# Shaping a nanobody against an RNA recognition motif

The starting design was a 120-residue nanobody modelled on the RNA recognition motif (RRM) of Multiple RNA-binding domain-containing protein 1 from *Kluyveromyces lactis*.

Target: VSIFIKNLNFSTTSQQLTEKFKPFNGFVVAQVKTKPDPKQPGKTLSMGFGFAEFKTKEQANAVISAMEGTILDGHKLQLKLSHR

Starting nanobody: DVQLVESGGGLVQAGGSLGLSCAASGTISRFNEMGWYRQAPGKQREMVATSVIDIPDDYADSAKGRFTISRDNAKNTVYLQMNSLKPEDTAVYYCNYKEFTPGSTDIQYWGQGTQVTVSS

Backbone model:
């Protein structure tokens, strides 16, 4: 079950998301979505959003309740289930 | 699978306007990116504008201030309004649908492309 994470600072990395969400029960993977940097070939830019995968909907909902509105790299996280 | 049906291309005078439309059908993910890319002869395909629900739209520098992307989520349709068109905007314009898959490669679908020709 995927959690959609938005309002990420463009500097926030997939490793940082992983570290933030890994302590929760049922954690599978976290990822910041990126696009190619048109100004620097071979480099990528954050799209300002990402995902965290959990084993059950109950675990994902618990994470949303605990983490919604918390600060990461100066930005207030916005979380919701990615599939309704 | 997702199918994309593009429309709205054609011939237009420099300084004119043109609207493109792309309707997506099939198994549509809630979290997807839809957008427009273009390819002029002898050039690489490039992003023009993209849209993700609840995320600010993204534009290539060449499109900013002249092109506007919009979405009708009920119809799974994306639009590109192109104003102040220039001959260098001449290209085949492709609709793109990208479905986000955590931890793996995103799934992409492309439209057939629609020719936009801007005459001087």
């Amino acid at each position: 079950v995927s959690i959609f994470i938005k309002n990420l600072n463009f500097s926030t990395t997939s490793q940082q998301l992983t570290e933030k969400f890994k302590p929760f029960n049922g954690f599978v993977v976290a990822q910041v979505k990126t696009k190619p940097d048109p100004k620097q070939p071979g480099k990528t830019l954050s799209m300002g959003f990402g995902f965290a995968e959990f084993k059950t909907k109950e675990q994902a909902n618990a994470v949303i309740s605990a983490m919604e509105g918390t600060i990461l790299d100066g930005h207030k996280l916005q979380l919701k289930l990615s599939h309704r | 699978d997702v199918q994309l049906v593009e429309s709205g291309g054609g011939l237009v005078q420099a300084g004119g306007s043109l609207g493109l439309s792309c309707a997506a059908s099939g198994t549509i993910s809630r979290f997807n990116e839809m957008g427009w890319y273009r390819q002029a002869p002898g050039k690489q395909r490039e992003m023009v504008a993209t849209s993700v629900i609840d995320i600010p739209d993204d534009y290539a520098d060449s499109a900013k201030g002249r092109f506007t992307i919009s979405r009708d989520n009920a119809k799974n349709t994306v639009y590109l309004q192109m104003n102040s068109l220039k001959p260098e905007d001449t290209a085949v314009y492709y609709c793109n649908y990208k479905e986000f898959t955590p931890g793996s490669t995103d799934i992409q679908y492309w439209g057939q492309g629609t020719q936009v020709t801007v005459s001087s």

Residues are numbered sequentially along each chain, without an antibody numbering scheme. Every structure, and every gain, loss or tie described here, was estimated by computation rather than measured.

The nanobody's binding loops covered a sheet bearing the target's Phe4 and Phe51, with Phe49 in an adjoining loop. Binder Phe31 (CDR1), Val52 and Ile55 (CDR2), and Phe100 and Pro102 (CDR3) rested on these rings. Around them, binder Asp54 formed salt bridges with target Lys6 and Lys80, Asp58 with Lys35, and Asp106 with Lys33.

Each mutant was made from, and compared with, the best design so far, called the template. All substitutions were in the binder.

## 1. F100V and S104D

Phe100 lay against target Lys33, Phe49 and Phe51, while Ser104 only grazed Gln31 and Lys33. Predicted binding after F100V and S104D was weaker. The mutant could not be placed reliably. Valine may have been too small to replace the ring, although either substitution could have been responsible.

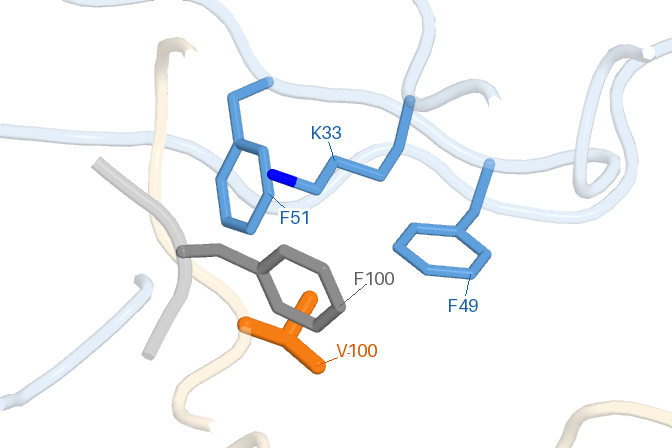
F100V is shown with target Lys33, Phe49 and Phe51, with the old side chain gray, the new one orange and target residues blue. Here and below, any dashes link polar atoms that lie close in one sampled model; some don't hold up in repeat predictions, and the text doesn't count them.

## 2. F100M

Here Phe100 alone was replaced. With F100M, modelled binding weakened, and again no dependable pose emerged. Methionine is hydrophobic but flexible, so the loss suggested that the target's Phe49 and Phe51 favored a flat, rigid partner.

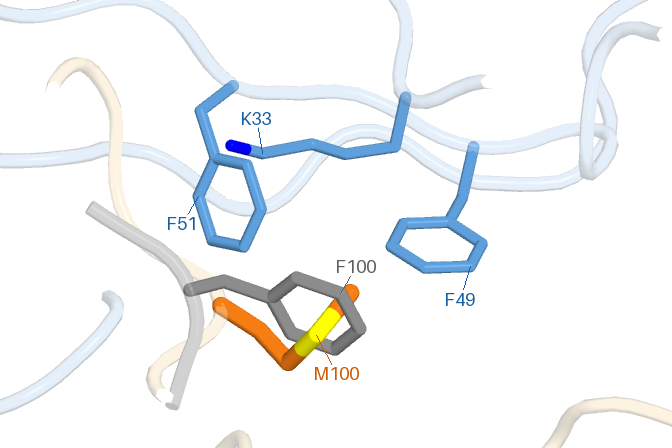
F100M is shown with target Lys33, Phe49 and Phe51.

## 3. F31I

Phe31 contacted target Phe4, Phe51, Lys80 and Ser82. Against the template, F31I was predicted to win on binding by a wide margin. Isoleucine kept these contacts except for Lys80, so the gain did not come from touching more residues. Its compact, branched shape may have fitted the target's rings better. This mutant became the template.

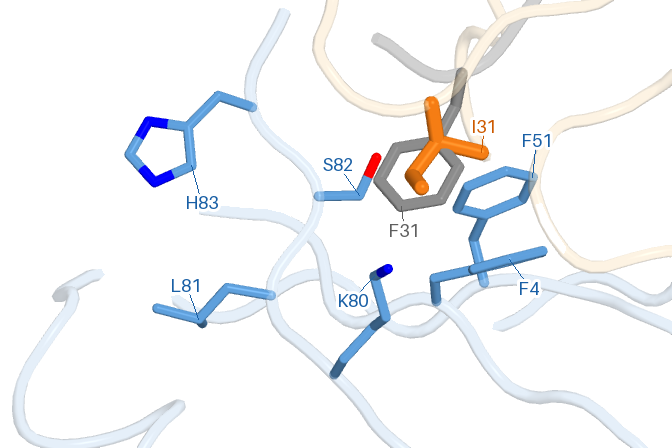
F31I is shown with target Phe4, Phe51, Lys80 and Ser82.

## 4. I55W and P102D

Ile55 sat against target Phe4, Lys6 and Phe49, and Pro102 against Phe51. When modelled together, I55W and P102D appeared to impair binding severely. No trustworthy pose was found. Tryptophan might have crowded its site, or aspartate might have brought charge against a nonpolar ring.

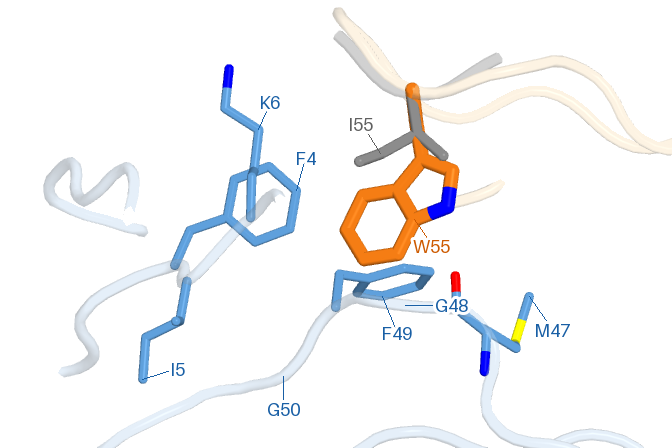
I55W, laid onto the template's pose, is shown with target Phe4, Lys6 and Phe49.

## 5. I31M and F100I

Ile31 touched target Phe4, Phe51 and Ser82, while Phe100 shared Phe51 and reached Lys33 and Phe49. Computed binding after I31M and F100I was much weaker, and the pose was uncertain. Both new side chains were hydrophobic, suggesting that shape also mattered at one or both sites.

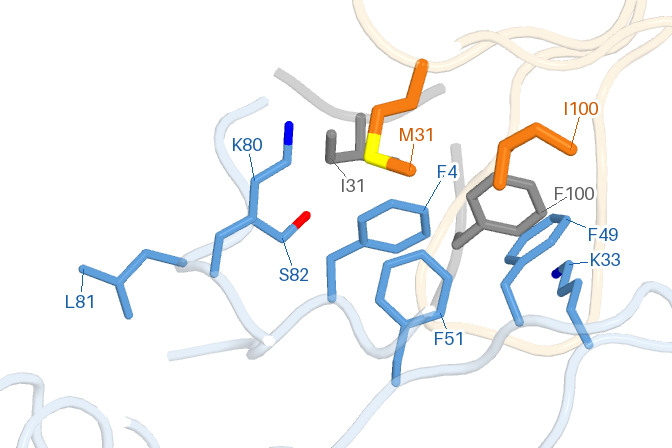
I31M and F100I are shown with target Phe4, Lys33, Phe49 and Phe51.

## 6. P102D

Pro102, resting on target Phe51, was now changed alone. With P102D, predicted binding fell sharply, and no reliable pose remained. Placing a carboxylate beside Phe51 and near the target's Glu53 was probably costly. This substitution could account for the result of mutant 4, leaving the effect of I55W unknown.

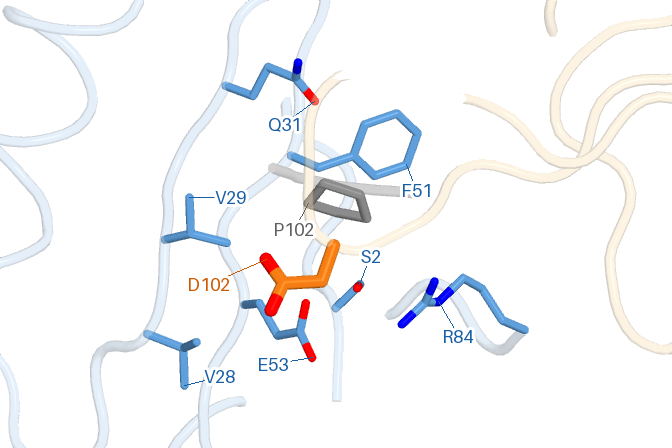
P102D, laid onto the template's pose, is shown with target Val29, Phe51 and Glu53.

## 7. R30D and P102V

Arg30 brushed target Leu81 and His83, and Pro102 lay on Phe51. Against the template, R30D with P102V won on predicted binding.

Asp30 settled against target Ser82 and His83, hydrogen-bonding to Ser82 and the His83 backbone. Val102 retained Phe51 and added Val29 and Ala30, a nonpolar surface plausibly suited to valine. Binder Thr101 gained a backbone hydrogen bond to Lys33, while Ile31 lost touch with Ser82. The credit could not be divided, and both substitutions entered the template.

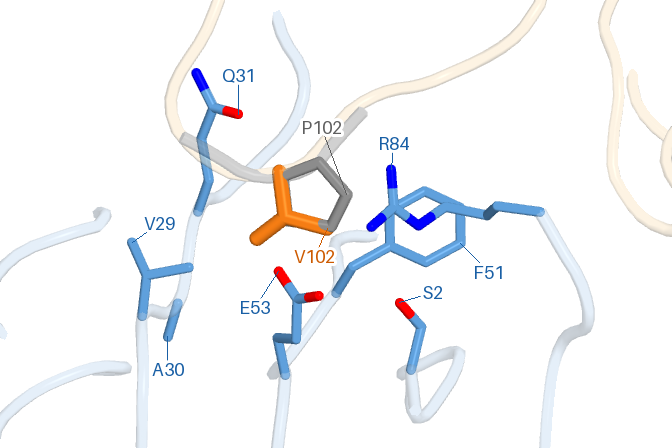
P102V is shown with target Val29, Ala30 and Phe51.

## 8. F100W and G103D

Phe100 met target Lys33, Phe49 and Phe51, and the backbone of Gly103 hydrogen-bonded to Gln31. In the model, F100W with G103D appeared to impair binding greatly. Tryptophan kept the same partners, but Asp103 made no lasting contact. Binder Thr101 lost its hydrogen bond, and Val102 left Ala30 and Phe51. A bulkier ring or the loss of glycine's flexibility may have distorted CDR3.

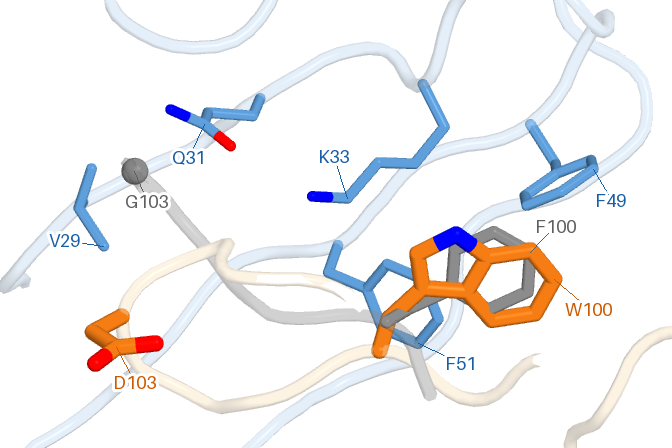
F100W and G103D are shown with target Gln31, Lys33, Phe49 and Phe51.

## 9. D30L

Asp30 was hydrogen-bonded to target Ser82 and the His83 backbone. Predicted binding after D30L was about the same. Leucine lay along Ser82, His83 and Arg84, and binder Ile31 regained Ser82. The added packing may have offset the lost hydrogen bonds. The template kept Asp30.

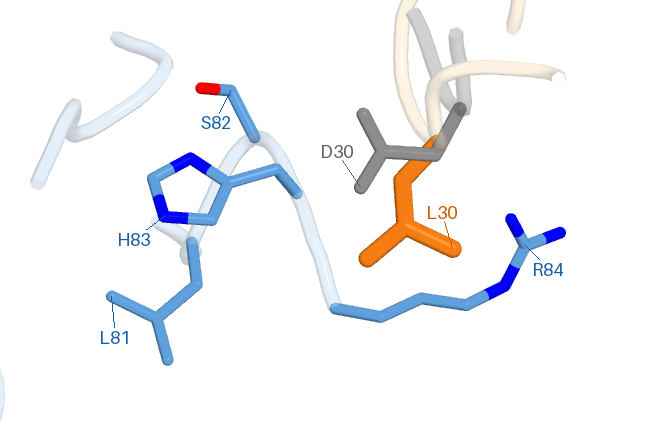
D30L is shown with target Ser82, His83 and Arg84.

## 10. I55T and S104D

Ile55 spanned target Phe4, Lys6 and Phe49, whereas Ser104 skimmed Gln31 and Lys33. With I55T and S104D, computed binding weakened greatly. The smaller, more polar Thr55 reached only Phe49, Asp104 found no stable partner, and binder Val102 lost Ala30 and Phe51. Reduced nonpolar packing in either loop could have contributed.

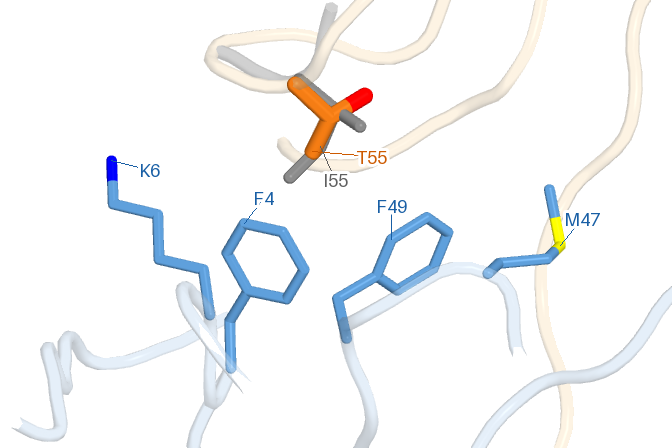
I55T is shown with target Phe4, Lys6 and Phe49.

## 11. I31L and D58T

Ile31 rested on target Phe4 and Phe51, and Asp58 paired with Lys35. Against the template, I31L with D58T was expected to lose heavily on binding. Leucine kept both rings and added Ser82, but the uncharged Thr58 hardly reached Lys35. The missing salt bridge was the likelier cause, though leucine's different branching could not be excluded.

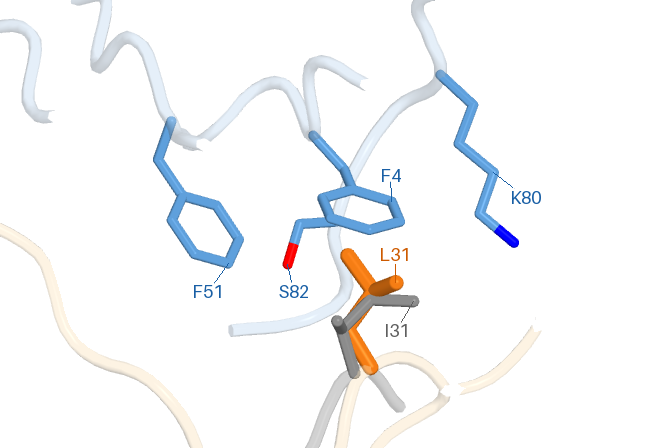
I31L is shown with target Phe4, Phe51 and Ser82.

## 12. S29R and I53T

Ser29 lay at the edge of target His83, and Ile53 scarcely met Phe4. Modelled together, S29R and I53T appeared to enhance binding. Arg29 lay against target Arg84, while Thr53 remained marginal. Arginines can stack despite their like charges, and threonine may have suited a largely exposed position, but the contacts did not settle the cause. Both were carried into the template.

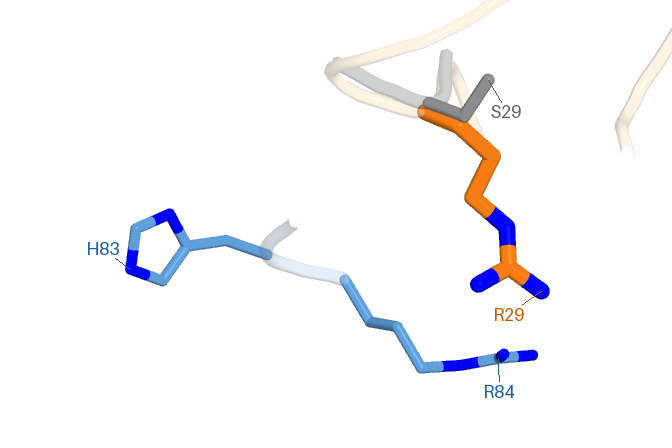
S29R is shown with target His83 and Arg84.

## 13. F100I and S104I

Phe100 again adjoined target Lys33, Phe49 and Phe51, with Ser104 just reaching Gln31 and Lys33. Predicted binding after F100I and S104I was far weaker. Ile100 retained the same neighbors, Ile104 had no consistent contact, and binder Ile31 lost Phe51. The result fitted a preference for phenylalanine at position 100, without isolating it.

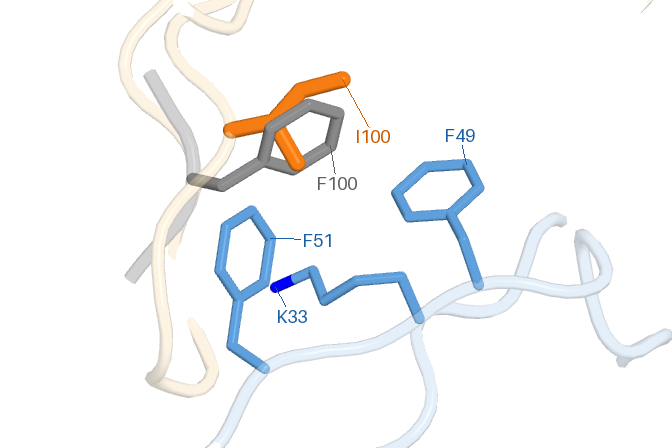
F100I is shown with target Lys33, Phe49 and Phe51.

## 14. D30L and D106S

Asp30 bonded to target Ser82 and His83, and Asp106 paired with Lys33. With D30L and D106S, modelled binding dropped steeply. Leu30 only grazed Leu81 and Ser82, and Ser106 held no steady contact. Binder Val102 lost Ala30 and Phe51, although Ile31 gained Ser82 and Gly103 gained a backbone hydrogen bond to Lys33. Since D30L had been neutral on an earlier template, the lost salt bridge was the stronger suspect.

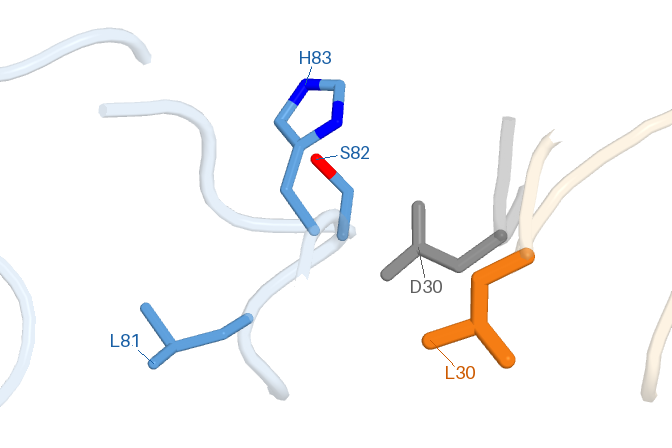
D30L is shown with target Leu81, Ser82 and His83.

## 15. D30E and E33R

Asp30 engaged target Ser82 and His83, while binder Glu33 lightly touched Met47. Against the template, D30E with E33R lost on predicted binding. The longer Glu30 exchanged those contacts for a salt bridge with Lys80, and Arg33 had no steady partner. The exchange may have been a poor one, or added positive charge may have been unwelcome near this lysine-rich face.

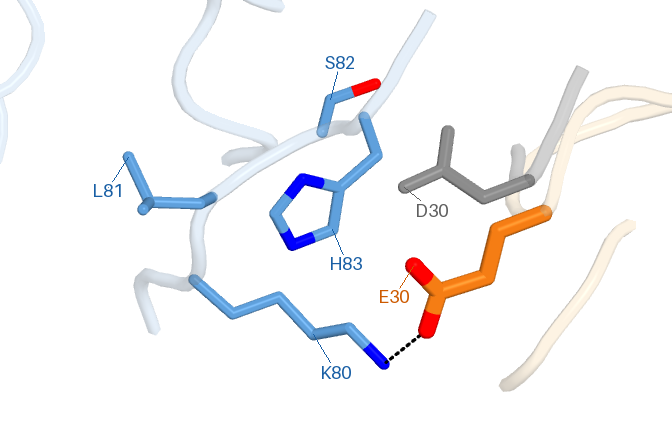
D30E is shown with target Lys80, Ser82 and His83.

## 16. I31G and V102I

Ile31 covered target Phe4 and Phe51, and Val102 touched Val29, Ala30 and Phe51. In the model, I31G with V102I appeared to impair binding markedly. Gly31 barely reached the rings, and neighboring Asp30 lost its hydrogen bonds. Ile102 traded Ala30 for Gln31. Removing the side chain at position 31 probably left a gap and loosened CDR1, though V102I was not tested alone.

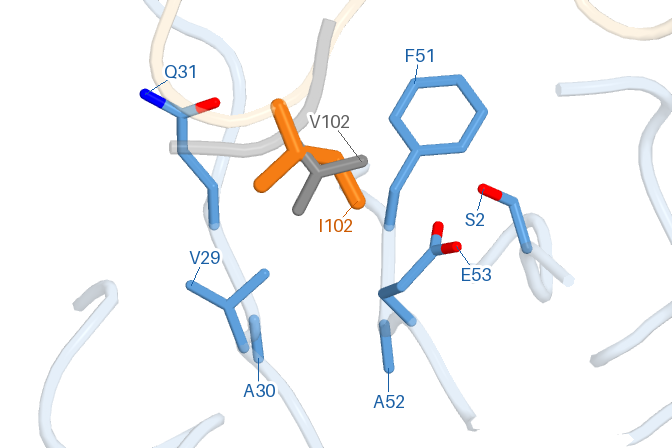
V102I is shown with target Val29, Ala30, Gln31 and Phe51.

## The final design

Mutant 12 was the best overall, carrying S29R, R30D, F31I, I53T and P102V. Its interface was modelled with confidence, and its predicted binding was far stronger than that of the starting design.

Final nanobody: DVQLVESGGGLVQAGGSLGLSCAASGTIRDINEMGWYRQAPGKQREMVATSVTDIPDDYADSAKGRFTISRDNAKNTVYLQMNSLKPEDTAVYYCNYKEFTVGSTDIQYWGQGTQVTVSS

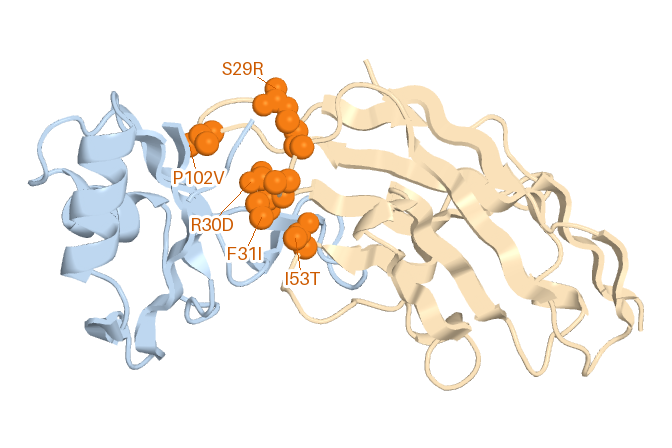
The final complex is shown with the target pale blue, the binder pale orange and the side chains that differ from the start as orange spheres.

## What the target wants

The predictions favored well-fitted nonpolar side chains over the target's Phe4, Phe49 and Phe51. Single substitutions gave the clearest evidence: isoleucine surpassed phenylalanine at binder position 31, phenylalanine surpassed methionine at 100, and aspartate was strongly disfavored at 102. Paired substitutions supported, less directly, Ile55, Val102 and Gly103.

Around this core, the models favored keeping binder Asp58 and Asp106 opposite target Lys35 and Lys33. Asp54 paired with Lys6 and Lys80 but was never varied. At the rim, position 30 accepted aspartate or leucine on one template, and Arg29 helped as part of a pair with Thr53.

The changes to avoid, on these predictions, were replacing Phe100, stripping nonpolar bulk from positions 31 or 55, removing the aspartates that met lysines, and adding aspartate at positions 102 to 104. Negative charge appeared useful where it had a specific partner, rather than throughout the interface.